# Editing a nanobody against a Halobellus helix-hairpin-helix protein

The target was a helix-hairpin-helix domain-containing protein from Halobellus, possibly a single domain of it.

Target sequence: MTDAESDPAEQEIEGISGLGPTYNDRLAAAGIDTLGSLADSDPTDIAAAANVTENKAQDWIDRANELVREQRSTT

Starting nanobody (VHH): QVQLQESGGGLVQAGGSLRLSCAVSGIPASRAITYWYRQAPGKQRELVAIIGSYSGTRYADSAKGRFTISRDNTKNTVYLQMDNLKPEDTAVYYCNAYARLRDYWGQGTQVTVSS

The predicted pose of the binder on its target:
């Protein structure tokens, strides 16, 4: 465990709506298994890894960014 | 270097309209979630509207039916169209872009709605 232990960017991606187990497994196989890694991804790479459209990939990236932002700003 | 610059604020009569602009440089606005916030004197900053990177707009209840957020990707600019303005809409309006785990803020533009 590194500096990321309390960082919301290190949370798993399972909280993202529409990102079920099949997509989760495909993304994890590509090394995209945390909110931070998804949030910092190129939508073309995510679309290819999960076999979805770039628009859907970008929506997931948006949601990952929102989740990290929300948790970092809850005080 | 990412920069956001708001413009389009000013003084307007109640019932009038203004269009705010948020010019984005340093990143494509299509790759960021963009928010409009406002803050009136003595009040907490409140969310007004959100536009996602590709689609999806959301509005605070106070803005629904009167305000429209949009983006022009060729100008890399996000807009807030404000119609039927009321004195309680008086505030400094801020644009905020969030992308790749980072916040970027403009300096704000004053909107004043006179009765």
């Amino acid at each position: 465990m590194t500096d990321a232990e309390s960082d919301p960017a290190e949370q798993e991606i399972e909280g993202i709506s529409g990102l079920g187990p099949t997509y989760n497994d495909r993304l994890a196989a590509a090394g995209i298994d945390t909110l931070g890694s998804l949030a910092d991804s190129d939508p073309t790479d995510i679309a290819a890894a999960a076999n979805v459209t770039e628009n859907k990939a970008q929506d997931w990236i948006d949601r990952a960014n929102e989740l990290v932002r929300e948790q970092r700003s809850t005080t | 270097q990412v920069q956001l610059q708001e413009s389009g604020g000013g003084l307007v009569q109640a019932g009038g309209s203004l269009r705010l602009s948020c010019a984005v440089s340093g990143i494509p606005a299509s790759r960021a979630i963009t928010y409009w916030y406002r803050q009136a004197p003595g009040k907490q900053r409140e969310l007004v509207a959100i536009i996602g990177s590709y689609s999806g707009t959301r509005y605070a209840d106070s803005a629904k039916g009167r305000f429209t957020i949009s983006r022009d990707n060729t100008k890399n600019t996000v807009y807030l169209q404000m119609d039927n303005l009321k004195p309680e809409d008086t505030a400094v309006y801020y644009c905020n872009a969030y992308a790749r785990l980072r916040d970027y803020w403009g300096q704000g533009t004053q909107v004043t709605v006179s009765s």

The site was mostly helical and rich in acidic residues, including D40, D42, D59, D62 and E66. It also offered polar Q58 and N65, basic R69 and R72, and a small nonpolar patch at G36, A39 and V68.

Numbering is sequential along each chain and follows no antibody scheme. All structures and binding effects were computed, and none was tested experimentally. Each variant was made from and compared with the current lead, initially the starting nanobody.

## Y98G

With Y98G, the predicted affinity of the binder for the target fell. The CDR3 tyrosine had rested against target N65 and R69, and the glycine variant could not be placed reliably. Removing the side chain probably cost that packing and loosened the loop. The edit was dropped.

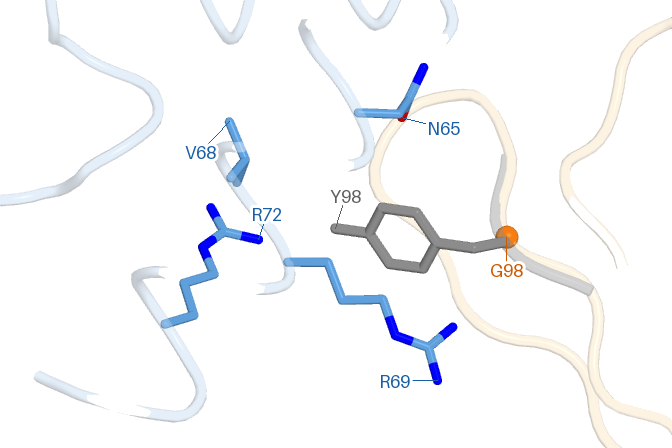
Y98G beside target N65, V68, R69 and R72, with the old side chain in gray, the new residue in orange and target residues in blue. In every panel, a dashed line is a polar contact in that particular model; the text goes by what most predictions agree on, which may be fewer bonds.

## S53D

According to the structural model, S53D left binding essentially unaffected. The CDR2 serine had hydrogen-bonded to target Q58 and D62. Aspartate kept only the backbone bond to D62 and brought a negative charge near target D59 and D62. Other contacts shifted, and a new bond from binder S55 to target E66 may have helped offset the repulsion. The current lead stood.

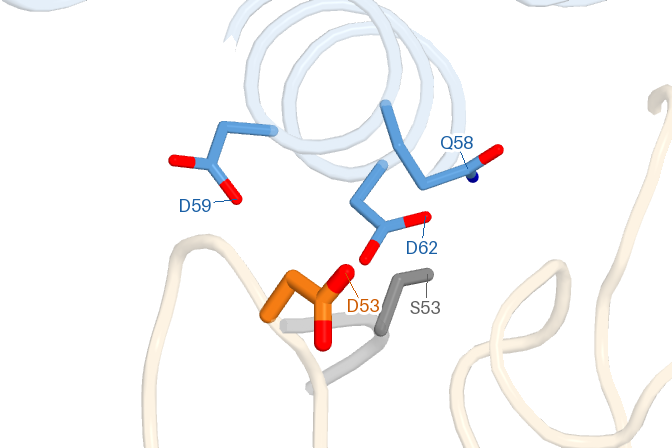
S53D near target Q58, D59 and D62, with the old binder overlaid on the new pose.

## N96Y

N96Y was a probable wash for predicted binding. Tyrosine preserved this CDR3 position's hydrogen bond to target R69 and added packing against it, but binder D103 lost its salt bridge to the same arginine. Gain and loss may have cancelled, and the edit was not kept.

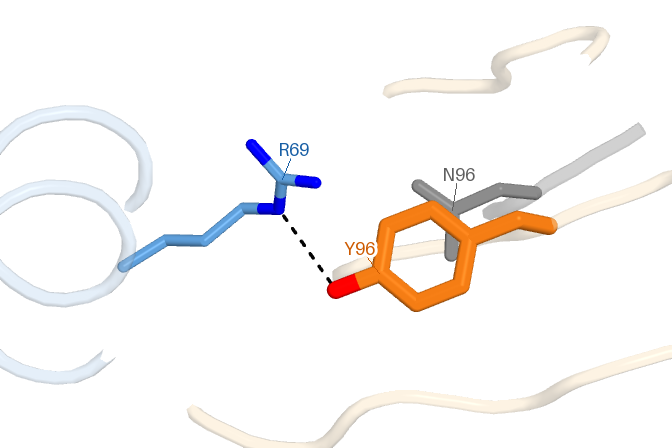
N96Y beside target R69.

## Y35F

With Y35F, computed affinity fell sharply. The CDR1 tyrosine had lain against target R69, while the phenylalanine variant gave no dependable pose. Only a hydroxyl was removed, which suggested that this polar group mattered, although the packing contact alone did not explain why. Tyrosine stayed.

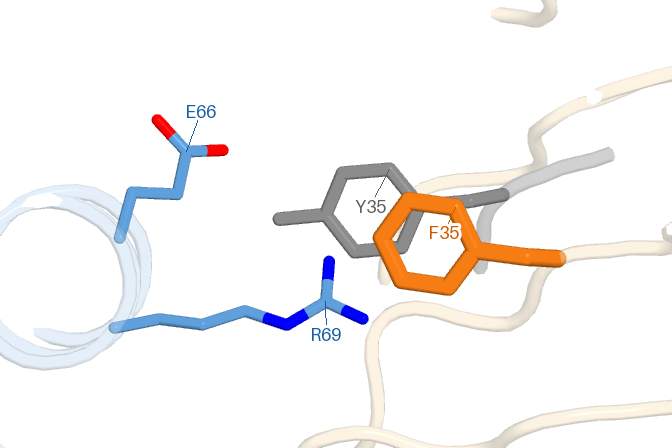
Y35F beside target E66 and R69.

## Y35E/S53A

In the model, Y35E/S53A greatly decreased binding. The pair removed the ring that met target R69 and the serine hydroxyl near target Q58 and D62. No trustworthy complex emerged, and the loss could not be divided between the edits. Both were discarded.

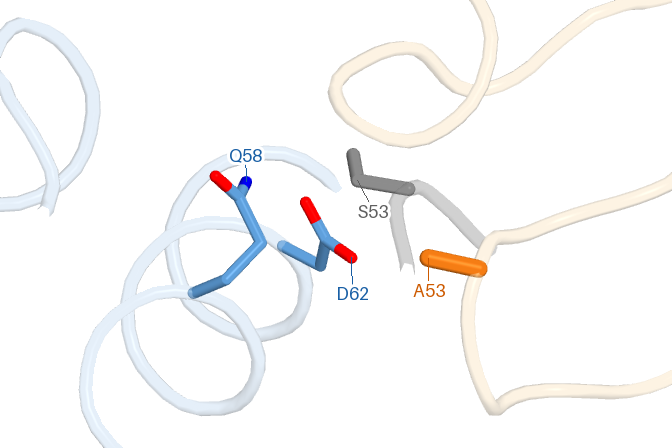
The S53A edit near target Q58 and D62.

## N96Q

N96Q was a probable impairment to modeled binding. Asparagine had hydrogen-bonded to target R69, whereas with glutamine the binder's placement was uncertain. The extra methylene may have put the amide out of position; size alone was an unlikely cause, since tyrosine had been tolerated. Asparagine was retained.

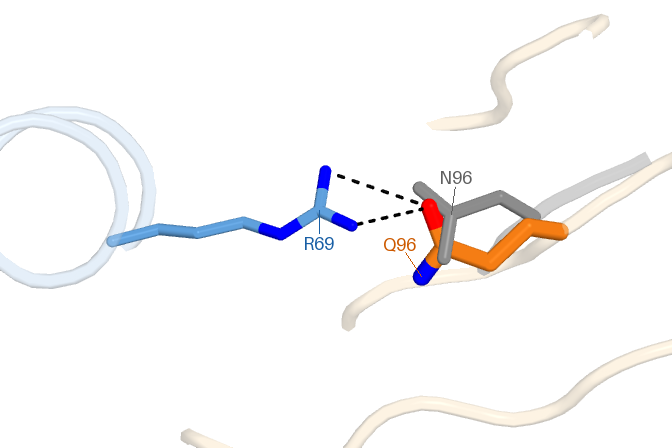
N96Q beside target R69.

## Y35I

With Y35I, expected affinity fell, and no reliable pose was found. A branched aliphatic side chain presumably could not reproduce the way tyrosine's flat, polar-tipped ring met target R69. The contacts did not explain why it cost less than phenylalanine. The edit was dropped.

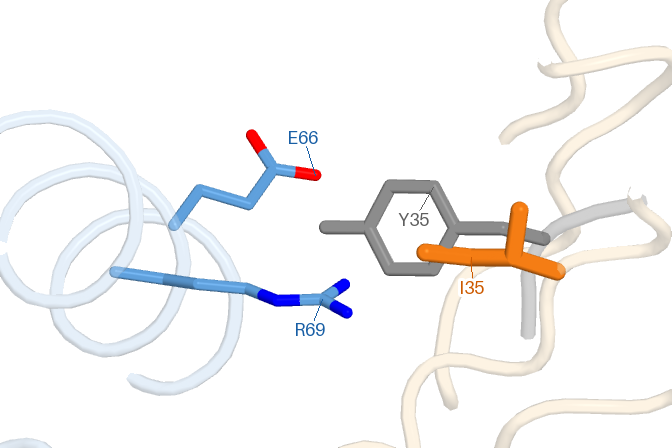
Y35I beside target E66 and R69.

## L101M

According to the model, L101M left binding about the same. Methionine covered target G36, A39 and V68 as the CDR3 leucine had, and the backbone still bonded to target N65, though no longer to R72. The patch appeared to accept either hydrophobic side chain. Leucine stayed.

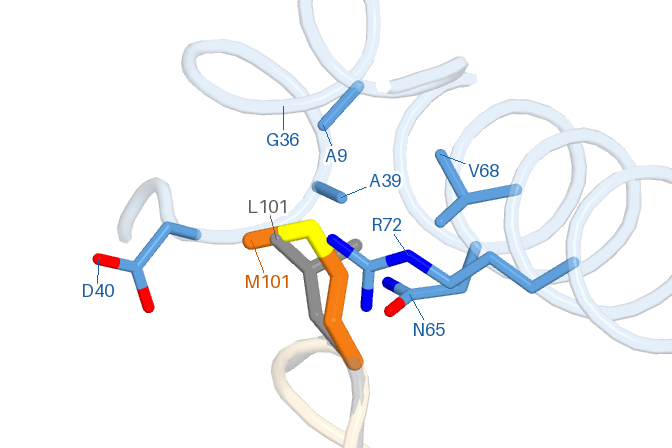
L101M among target A9, G36, A39, D40, N65, V68 and R72.

## S53G

S53G was a probable large improvement in predicted binding. Glycine gave up serine's side-chain contacts with target Q58 and D62 but kept the backbone bond to D62, and binder S55 gained a hydrogen bond to target D59. Its small size and conformational freedom may have let CDR2 settle better against the helix. This variant became the current lead.

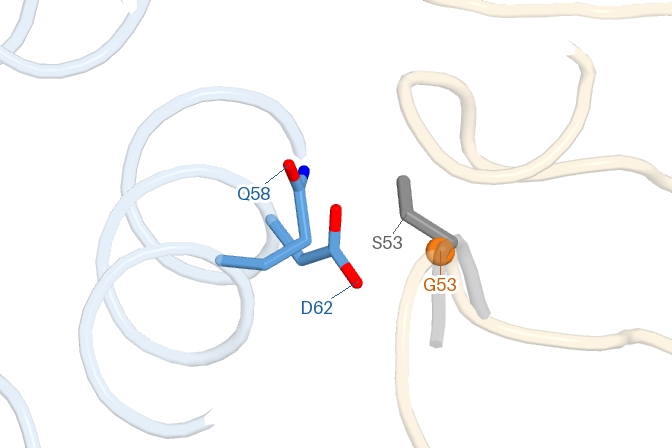
S53G near target Q58 and D62.

## R58Y

With R58Y, predicted affinity stayed about where it was. The binder's CDR2 arginine had formed a salt bridge with target E66, while tyrosine made no lasting contact. The bridge apparently contributed little, as often happens when water competes for the charges. The edit was not carried forward.

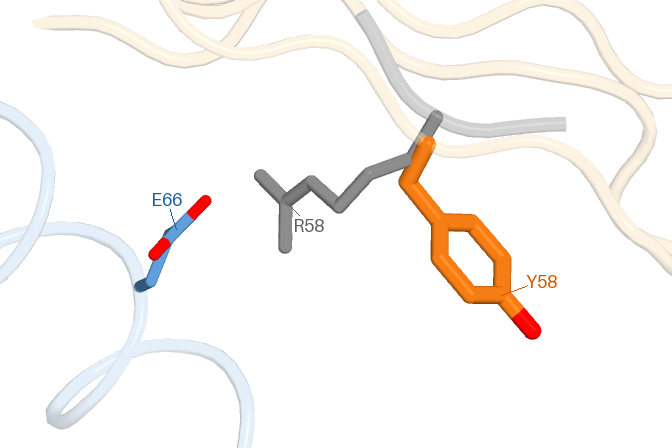
R58Y near target E66.

## R100F

In the structural model, R100F decreased binding. The CDR3 arginine had engaged target D40 through packing, a salt bridge and a hydrogen bond to its backbone. Phenylalanine retained only this position's backbone bond to target N65. New hydrogen bonds from binder Y54 and L101 apparently did not make up for losing D40, and arginine stayed.

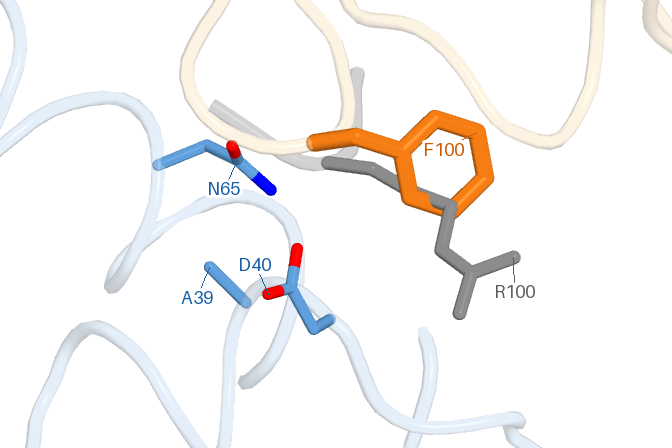
R100F beside target A39, D40 and N65.

## N96R

N96R was a probable severe impairment to computed binding. Asparagine's hydrogen bond to target R69 gave way to a complex that could not be modeled with confidence. Repulsion between the two arginines was a plausible cause, given that bulky but neutral tyrosine had fitted. The edit was rejected.

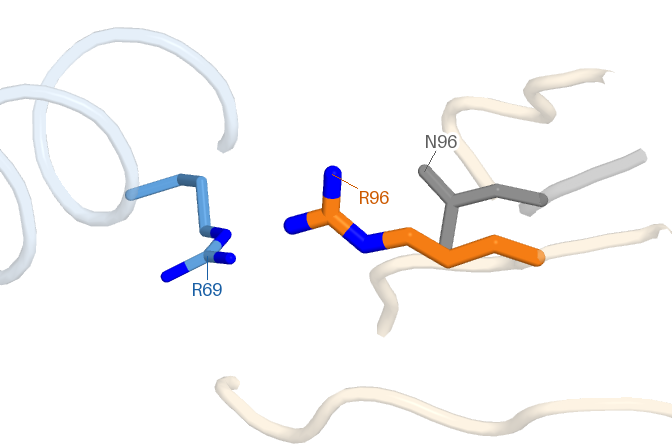
N96R beside target R69.

## R31Y

With R31Y, modeled affinity held roughly steady. Both residues at this CDR1 position leaned on target P43. The variant added a backbone bond to target Q58, but binder R100 lost its salt bridge and hydrogen bond to target D40, perhaps an even trade. The current lead was unchanged.

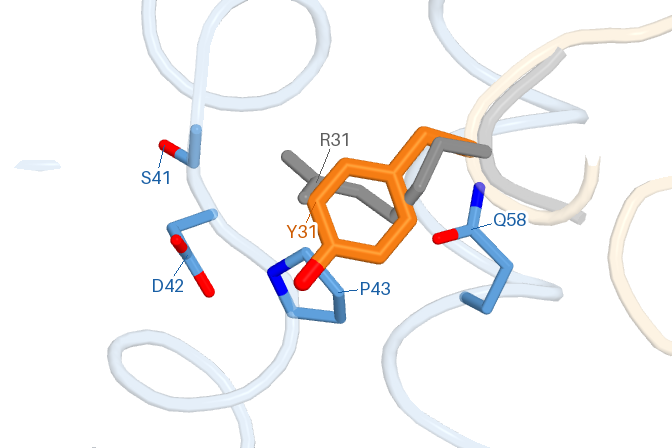
R31Y near target S41, D42, P43 and Q58.

## S55R

According to the model, S55R decreased binding. The binder's serine had hydrogen-bonded to target D59, whereas arginine found no stable partner, and binder Y54 lost its packing against target N55 and Q58. Even at an acidic site, a positive charge seemed to need suitable geometry to help. Serine was kept.

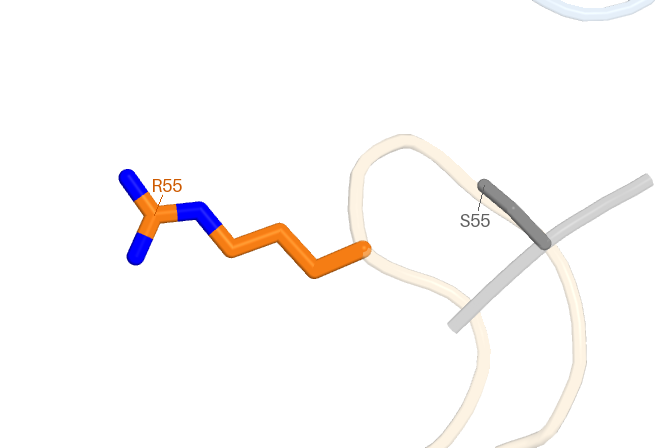
S55R with the old binder overlaid on the new pose and no target residue near enough to draw.

## Y54L/R100L

Y54L/R100L was a probable major impairment to predicted binding, and left no credible pose. Binder Y54 had covered target N55, Q58 and D59, and binder R100 had paired with target D40. The R100F result suggested that losing arginine contributed, but the share due to Y54L was not isolated. Neither edit was kept.

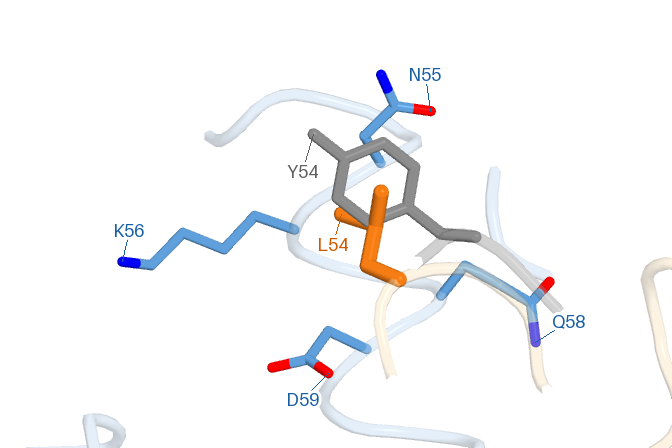
The Y54L edit near target N55, K56, Q58 and D59.

## G52Y

With G52Y, computed affinity rose. Glycine had only grazed target D62, while tyrosine lay against target D62 and E66 and hydrogen-bonded to E66. Binder Y54 gained a backbone bond to D62, although binder S55 lost its bond to target D59. The ring probably filled unused space while its hydroxyl suited the acidic surroundings. This variant, carrying G52Y/S53G, became the current lead.

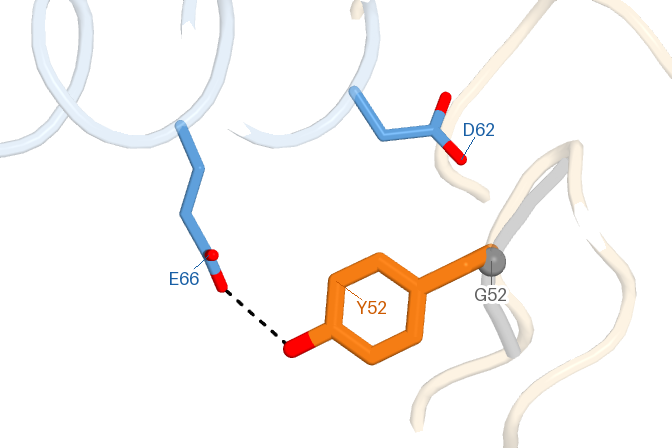
G52Y beside target D62 and E66.

## G53N/Y98L

In the model, G53N/Y98L decreased binding. Asparagine added packing on target Q58 and D62 and a hydrogen bond to D62, while leucine kept tyrosine's contacts with target N65 and R69 and also reached E66. However, binder Y52 lost its packing on D62, and binder Y54 its backbone bond there. A side chain at position 53 may have displaced its neighbors, though neither edit was isolated. The pair was set aside.

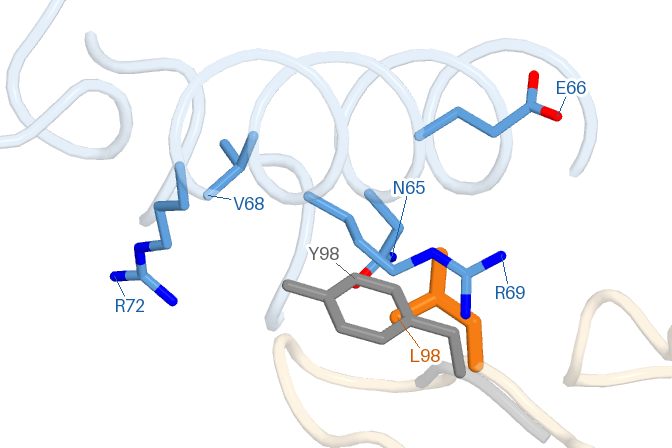
The Y98L edit among target N65, E66, V68, R69 and R72.

## Y98L/A99F

Y98L/A99F was a probable improvement in predicted binding. Leucine met target N65 and R69 as tyrosine had, and phenylalanine, like alanine, only brushed N65. Binder L101 gained packing on N65, while binder Y35 lost a hydrogen bond it had made to R69 in the current lead. These small shifts did not clearly explain the gain, and neither edit could be credited alone. Both were kept.

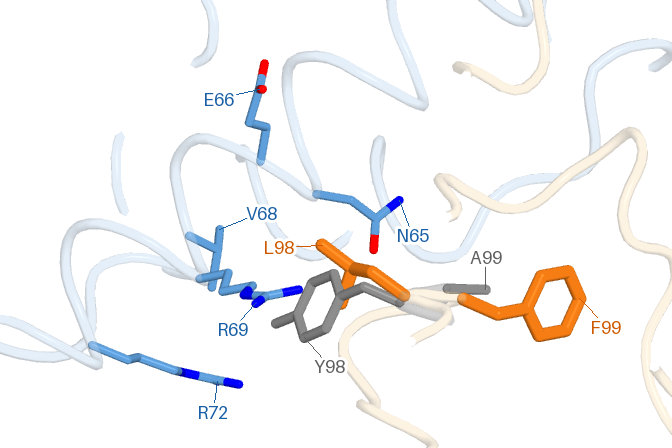
Y98L/A99F among target N65, E66, V68, R69 and R72.

## G52Y/S53G/Y98L/A99F

The best design overall carried G52Y/S53G/Y98L/A99F. It was predicted to bind far better than the starting nanobody, and its interface was modeled with confidence.

Final sequence: QVQLQESGGGLVQAGGSLRLSCAVSGIPASRAITYWYRQAPGKQRELVAIIYGYSGTRYADSAKGRFTISRDNTKNTVYLQMDNLKPEDTAVYYCNALFRLRDYWGQGTQVTVSS

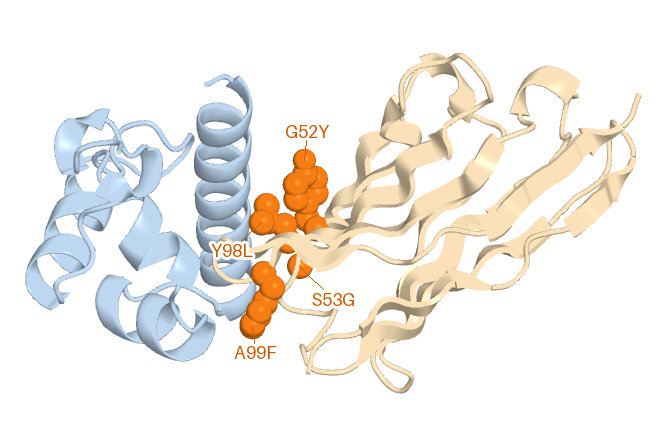
The whole final complex, with the target in pale blue, the binder in pale orange and side chains that differ from the start as orange spheres.

## What this target wanted from a binder

The predictions favored surrounding target R69 with binder Y35, Y37, N96, L98 and D103, which combined packing, hydrogen bonds and a salt bridge. Position 35 did best as tyrosine, position 96 accepted asparagine or tyrosine, and position 98 appeared to need a side chain large enough to pack.

Against target D62 and E66, the models preferred tyrosine at binder position 52 followed by glycine at 53. In CDR3, they favored arginine at 100 for target D40, leucine or methionine at 101 for the nonpolar patch, and L98 together with F99. Binder positions 31 and 58 tolerated tyrosine without benefit.

The predictions argued against replacing binder Y35, even with phenylalanine, and against glutamine or arginine at 96, glycine at 98, hydrophobic replacements for R100, and arginine at 55. Local fit appeared to matter more than simply adding contacts or positive charge.